# Fitting a helical binder to Arad_1256

The site on Arad_1256, a UPF0301 protein from Rhizobium rhizogenes, mixes hydrophobic side chains with charged groups and exposed backbone. A binder, here an 81-residue minibinder, must cover nonpolar surface without stranding polar groups away from water.

Target sequence: MSLSTLKNRRERGLLDGQFLIAMPGMEDRNFNRTVIYICAHSDAGAMGFVINRAQNLTFTDVLLHLDMIKDDDAIVLPPVARDFPIQTGGPVESGRGFVLHSDDYLSDGSIPVSDDISLTATLDIVRAISRGSGPKRATMLLGYAGWGAGQLEAEIGSNGWLNCPANEELIFDRSLDDKYERALALMGINAAMLSPHAGHA

Starting binder: SRAERILHIVRRLMEAIEKVPDGVFKQFAEKLIEDLLRRAGEEDKPDLRELLRLVKEYGGDIPRMKEVLKEQEEKYEREAQ

Predicted structure:
Amino acid sequence: MSLSTLKNRRERGLLDGQFLIAMPGMEDRNFNRTVIYICAHSDAGAMGFVINRAQNLTFTDVLLHLDMIKDDDAIVLPPVARDFPIQTGGPVESGRGFVLHSDDYLSDGSIPVSDDISLTATLDIVRAISRGSGPKRATMLLGYAGWGAGQLEAEIGSNGWLNCPANEELIFDRSLDDKYERALALMGINAAMLSPHAGHA
Amino acid sequence: SRAERILHIVRRLMEAIEKVPDGVFKQFAEKLIEDLLRRAGEEDKPDLRELLRLVKEYGGDIPRMKEVLKEQEEKYEREAQ
Repeated sequence: MSLSTLKNRRERGLLDGQFLIAMPGMEDRNFNRTVIYICAHSDAGAMGFVINRAQNLTFTDVLLHLDMIKDDDAIVLPPVARDFPIQTGGPVESGRGFVLHSDDYLSDGSIPVSDDISLTATLDIVRAISRGSGPKRATMLLGYAGWGAGQLEAEIGSNGWLNCPANEELIFDRSLDDKYERALALMGINAAMLSPHAGHA
Repeated sequence: SRAERILHIVRRLMEAIEKVPDGVFKQFAEKLIEDLLRRAGEEDKPDLRELLRLVKEYGGDIPRMKEVLKEQEEKYEREAQ
């Protein structure tokens, strides 16, 4: 996407390539204290992924579920596959896997979502990761966050979310627990500035 | 060949339309074709521009877009022989 095209999208209020950061008043348990990377936004809706919530599921579990390995093979997986992160991406289609990843991996099933980041939801990337030939930076997200036509715009207008340009380092960092505060820091904000009730005292 | 390269791209779009959520297929398909146009040789560009036009016109109507993609696959299969 050219710089001229990206500027035009920002002038129209489109938020692809942005982080959304949940305001403290967010009561929806799917989204309270979340950071969401927006990968698509148009007048027909939006799609994004929570990037700061872990799954209680390993990549080995995913491979077994997909019948791509047998139990005996799990022991011989390379460390990069065994340690590959599985995260919760959102409540929509929560059993469906999507891989956000760096562009050093090229696949017919890959769709560019920014200059340096692609999205792949086909089995080729899972096989590549299992063999140690996947992208240098990647995460698998189960499910996604979806907005219908006009919905994200309305939520922004009602102060449900802060937004800022996305940062590749933060997307792929495996230290999930501090991502909320780190995303706020991109805007020069600490979490205490947002809470009407500092702490849970 | 040109026909084989374009056929391959049509099949990528057919896979994407089955794998990405319906509400965002159009934008993702547009991003994919625009990226390909930046990298393509001049001989492929007219076909890629036509695919982009079809996605812009039909990409919001998933059932119709699937029909269009199937028609394009058949076209380029014939041209590749």

All structures and effects are computed, not measured, and rest on a model's assessment of the predicted interface. Each design is compared with its parent, the best design so far.

## Helix 2 and the preceding loop

What does K31F do in binder helix 2? It is predicted to be deleterious. Lys31 touches target Met1, pairs with target Asp16 and hydrogen-bonds to the target backbone at Cys39 and Val113. The variant cannot be placed reliably, perhaps because a phenyl ring offers neither charge nor hydrogen-bond donors.

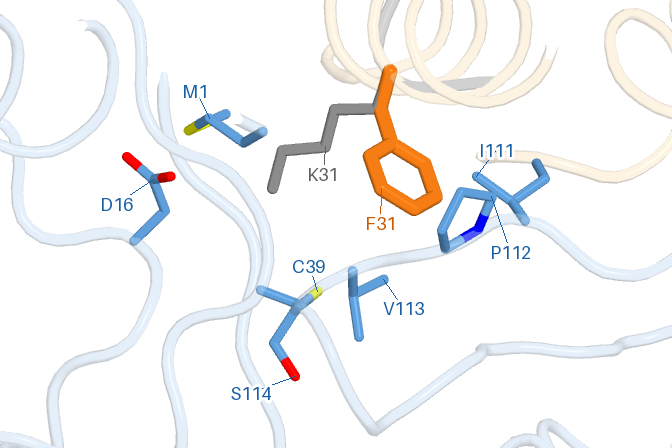
K31F on the parent's pose near target Met1, Asp16 and Val113, with the old side chain gray, the new orange and target residues blue. Throughout, dashed lines are the polar contacts of just the one model drawn; only those that persist from model to model count as bonds in the text.

How do P21E, in the binder's loop, and F28L, in helix 2, fare together? The prediction is deleterious. Pro21 rests against target Met47 and Tyr144, while Phe28 meets a hydrophobic target patch including Ala40, Met47 and Ile111. Glutamate may suit Pro21's surroundings poorly, but the new pose is uncertain and neither substitution is isolated.

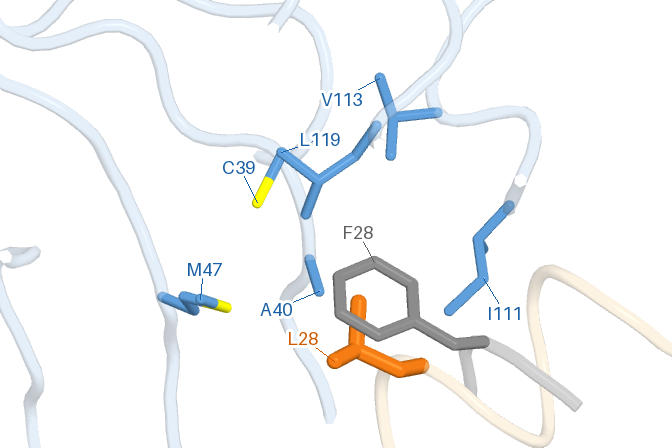
F28L beside target Ala40, Met47 and Ile111.

What if A16L in helix 1 accompanies K31F? This pair is predicted to be deleterious. Binder Ala16 only grazes target Ile111, and no dependable pose shows where leucine would sit. Losing the polar bonds of binder Lys31 is again a plausible cause.

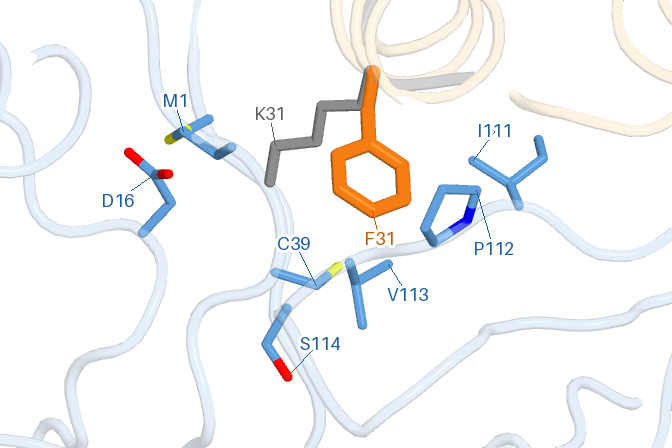
K31F overlaid on the parent's pose beside target Asp16, Cys39 and Val113.

## The end of helix 1

What follows from shortening a side chain with K19A? The substitution is predicted to be beneficial, and this design becomes the parent. Alanine keeps the backbone hydrogen bond to target Arg96 but gives up contact with target Thr122. Binder Lys31 also loses its salt bridge. These losses do not explain the gain.

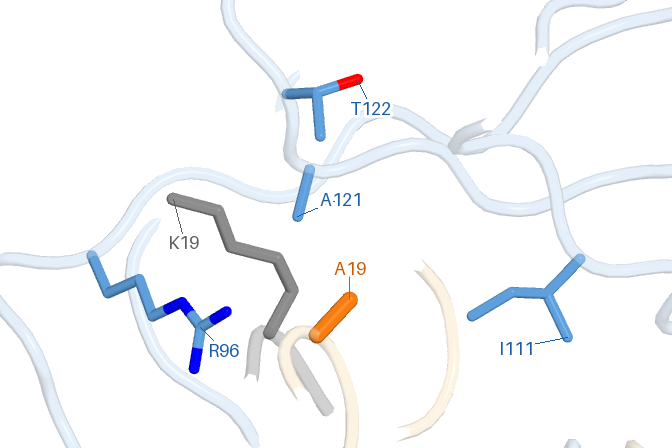
K19A near target Arg96 and Thr122.

## The contact face of helix 2

How does the design respond to K31G? The predicted effect is strongly deleterious. In this parent, Lys31 touches target Met1 and bonds to the backbone of target Val113. Glycine offers no side chain and may also loosen the helix, and the binder's placement becomes uncertain.

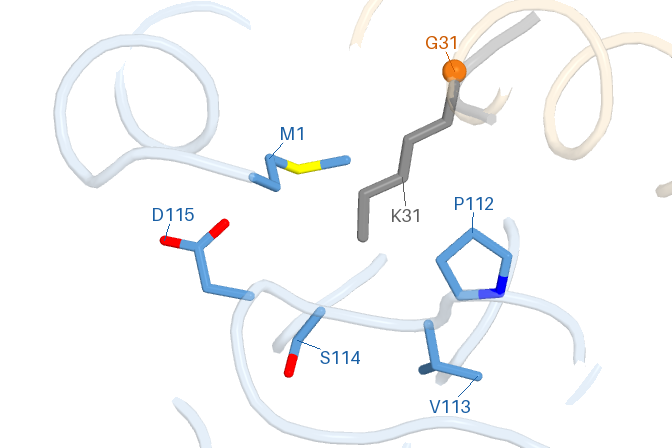
K31G on the parent's pose near target Met1 and Val113.

What comes of combining F28L with K31R? The pair is predicted to be beneficial, and both carry forward. Leu28 retains target Ala40 and Ile111 but loses Cys39. Arg31 lies along target Met1 and Pro112 through Ser114, bonds to the Ser114 backbone and forms a salt bridge with target Asp115. Arginine's reach and multiple donors may help, although the two effects are not separated.

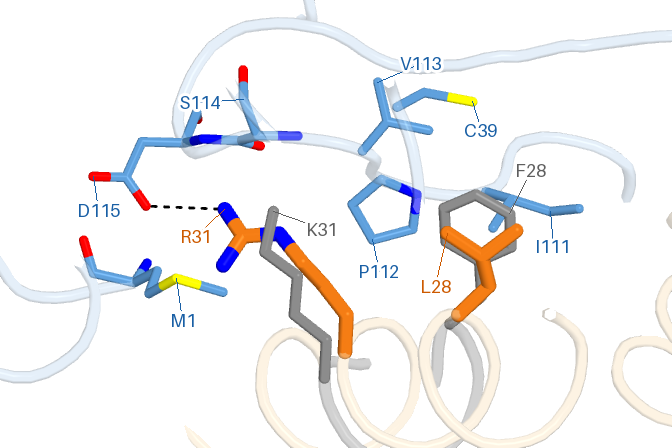
K31R and F28L with target Ile111, Ser114 and Asp115.

What happens when L28E introduces a charge? It is predicted to be strongly deleterious. Leu28 covers target Ala40 and Ile111, and the variant has no trustworthy pose. Burying a carboxylate against these nonpolar residues probably costs hydration without supplying a partner.

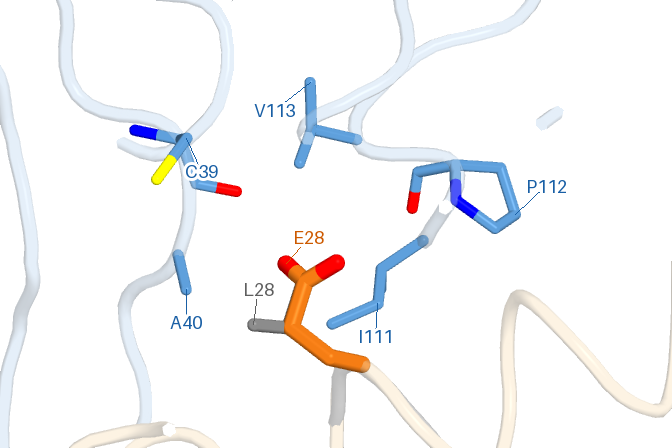
L28E on the parent's pose beside target Ala40 and Ile111.

Does exchanging hydrophobic side chains through L32M matter? The prediction is strongly beneficial, giving a new parent. Leu32 touches target Pro112, whereas Met32 meets target Gly109 and Ile111. Binder Ile9, Arg12 and Ala19 gain packing against target Asp108, Gly109 and Arg96 respectively, while two hydrogen bonds disappear. The benefit may reflect a resettling of this particular parent more than a need for methionine.

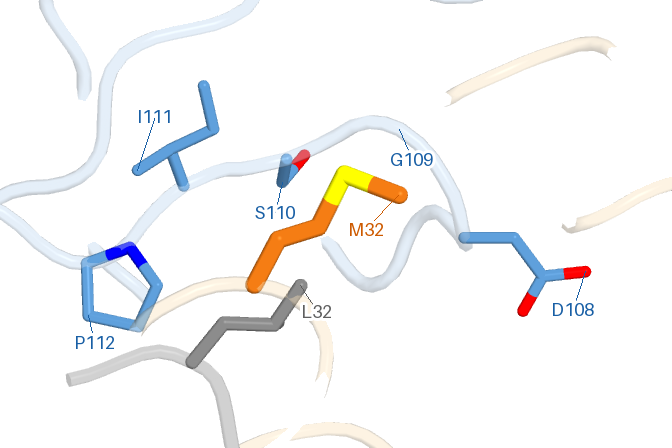
L32M beside target Gly109, Ile111 and Pro112.

## Both helices along the target's Asp108 loop and adjoining strand

What is the effect of I9L in helix 1 with R31H? Together they are predicted to be strongly deleterious. Leu9 loses isoleucine's contact with target Asp108. In this parent, Arg31 pairs with target Asp16 and bonds to the backbone of target Cys39. The shorter, mostly uncharged histidine instead bonds to the target backbone at Met1 and Pro112. Either substitution could be responsible.

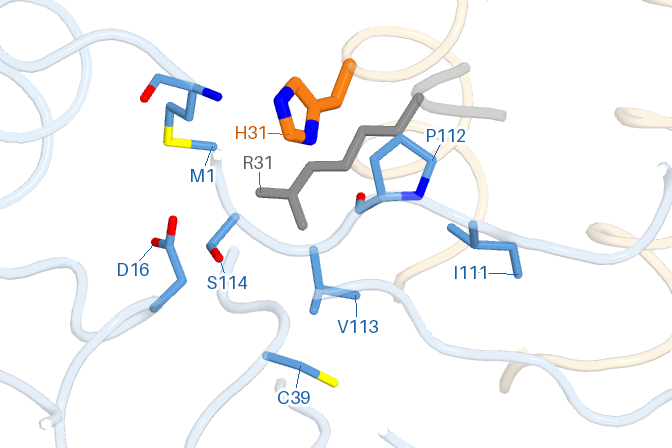
R31H among target Met1, Asp16, Cys39 and Pro112.

How about adding positive charge to both helices with H8R and D35K? The design is predicted to be deleterious. Arg8 gains a salt bridge to target Asp108, and Lys35 gains one to target Asp103. However, the helix 1 packing that arrived with L32M disappears, which may outweigh the new charge pairs.

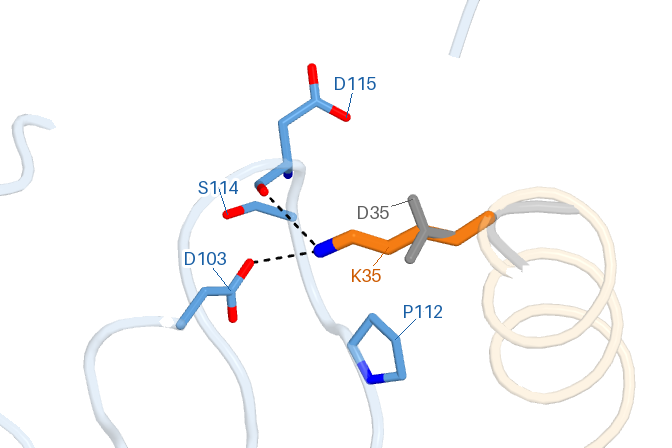
D35K near target Asp103, Pro112 and Asp115, with the parent laid onto the new pose.

What does the polar substitution M32Q do? Its predicted effect is neutral, so Met32 stays. Glutamine still touches target Ile111 and trades packing at target Gly109 for a hydrogen bond to the Asp108 backbone, apparently an even exchange.

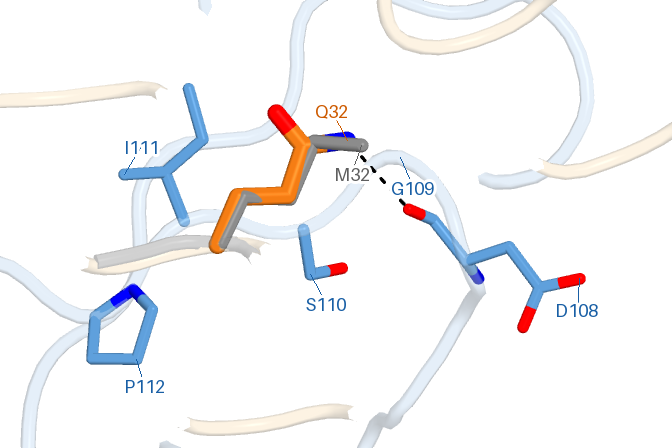
M32Q beside target Asp108, Gly109 and Ile111.

How does helix 1 take R12I with A16L? The combination is predicted to be beneficial and becomes the parent. Ile12 keeps arginine's contacts with target Asp108 and Gly109 and adds Thr122. Leu16 reaches target Ile111, where alanine has no steady contact. Binder Ala19 and Arg39 also gain hydrogen bonds to target Tyr144 and Ser107 respectively. A broader nonpolar face may explain the gain, which belongs to the pair.

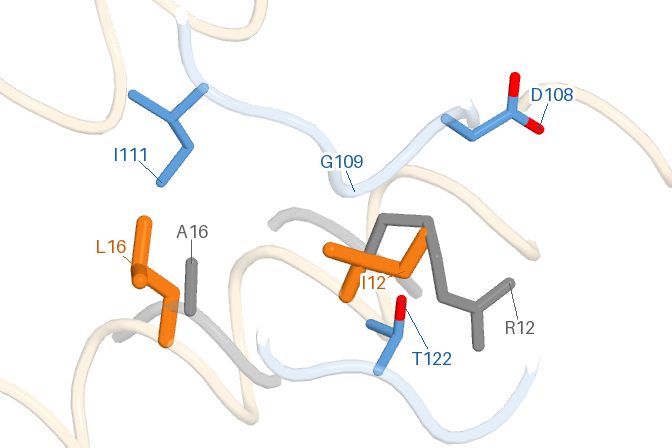
R12I and A16L against target Asp108, Gly109, Ile111 and Thr122.

Where do E18V in helix 1 and M32G leave the design? They are predicted to be neutral and are not kept. Binder position 18 only brushes target Glu93 and Arg96 with either residue. Gly32 gives up methionine's packing against target Gly109 and Ile111, and the contacts do not explain why this is tolerated.

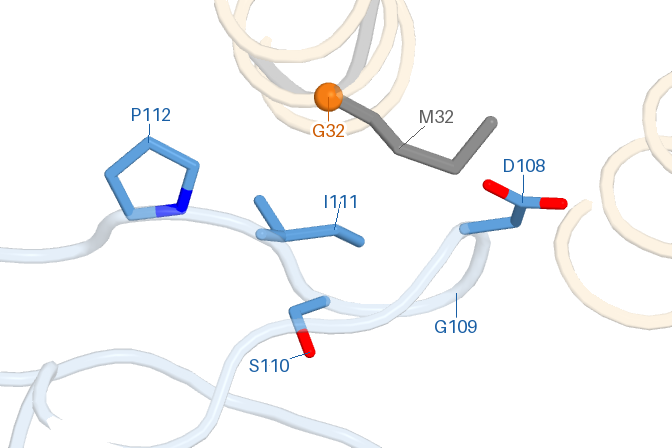
M32G near target Gly109, Ile111 and Pro112.

## Helix 2 around target Ala40 and Ile111

What changes when Q27E turns an amide into an acid? The prediction is neutral, leaving the parent in place. Gln27 hydrogen-bonds to target Asp16 and the backbone of target His41. Glu27 instead pairs with target Arg9 but sits near the negative Asp16, so attraction and repulsion may cancel. Both residues touch target Ala40.

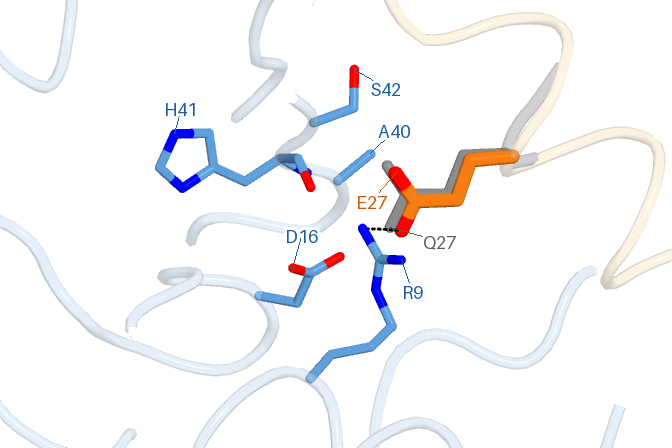
Q27E with target Arg9, Asp16, Ala40 and His41.

And if M32L restores the starting leucine? This is predicted to be neutral, and methionine is retained. Leucine now meets the same target residues, Gly109 and Ile111. The earlier advantage of methionine therefore seems to depend on the surrounding binder sequence.

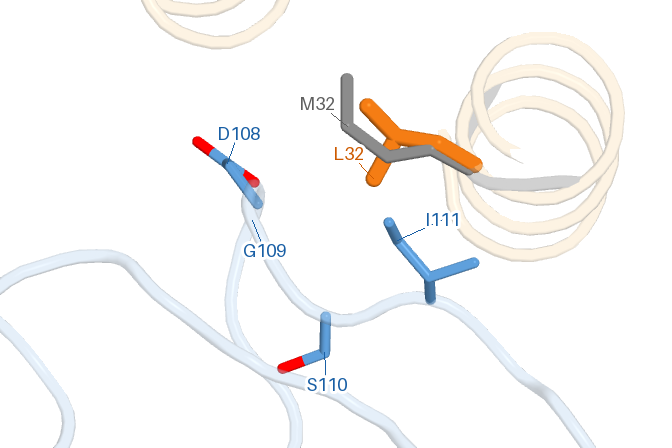
M32L beside target Gly109 and Ile111.

What results from E18D with L28F? A neutral effect is predicted, and the parent stands. Asp18 remains at the fringe of the interface. Phe28 adds target Cys39, Met47 and Leu119 to leucine's contacts, yet the wider coverage brings no evident advantage in this pair.

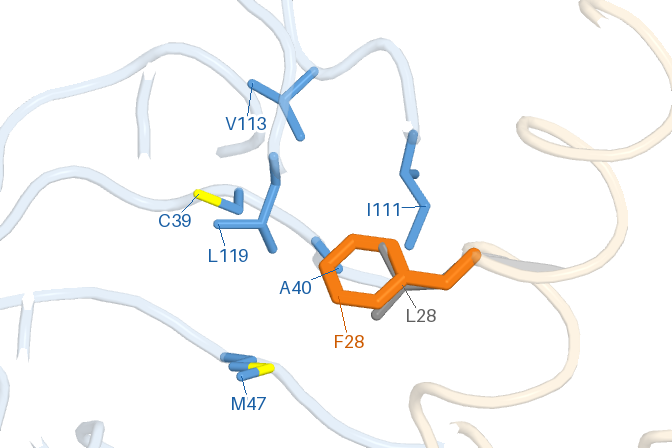
L28F among target Cys39, Ala40, Met47, Ile111 and Leu119.

## The whole interface

The best design carries R12I, A16L, K19A, F28L, K31R and L32M. Together they are predicted to be strongly beneficial relative to the start, and the interface is modelled with confidence.

Final binder: SRAERILHIVRILMELIEAVPDGVFKQLAERMIEDLLRRAGEEDKPDLRELLRLVKEYGGDIPRMKEVLKEQEEKYEREAQ

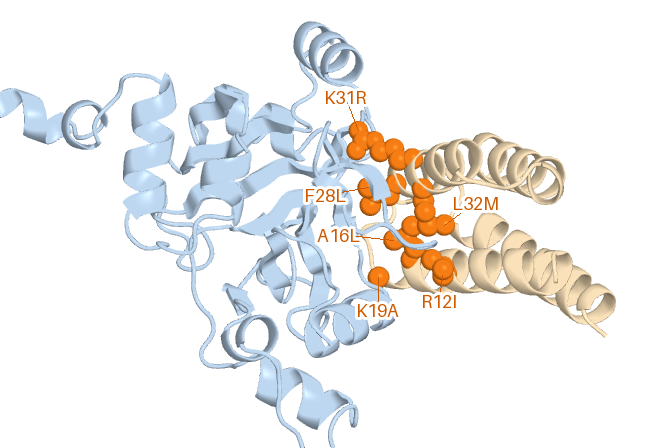
The final complex, with the target pale blue, the binder pale orange and side chains that differ from the start as orange spheres.

The predictions favor a nonpolar binder face with polar anchors beside it. Binder Leu16 and Leu28 meet at target Ile111, Ile12 lies against the target's Asp108 loop, and binder Val20, Pro21 and Val24 cover target Met47. Binder position 28 suits leucine or phenylalanine, and position 19 prefers alanine to lysine.

Binder position 31 favors a long, positive hydrogen-bond donor that can reach the target's backbone and aspartates. Position 32 favors methionine over leucine in one parent but tolerates glutamine, leucine or, alongside E18V, glycine in later ones. Positions 18 and 27 also appear permissive.

The predictions disfavor glutamate at binder position 28 and phenylalanine or glycine at 31. They also disfavor the pairs P21E with F28L, I9L with R31H, and H8R with D35K, the last suggesting that extra salt bridges are a poor trade for established packing.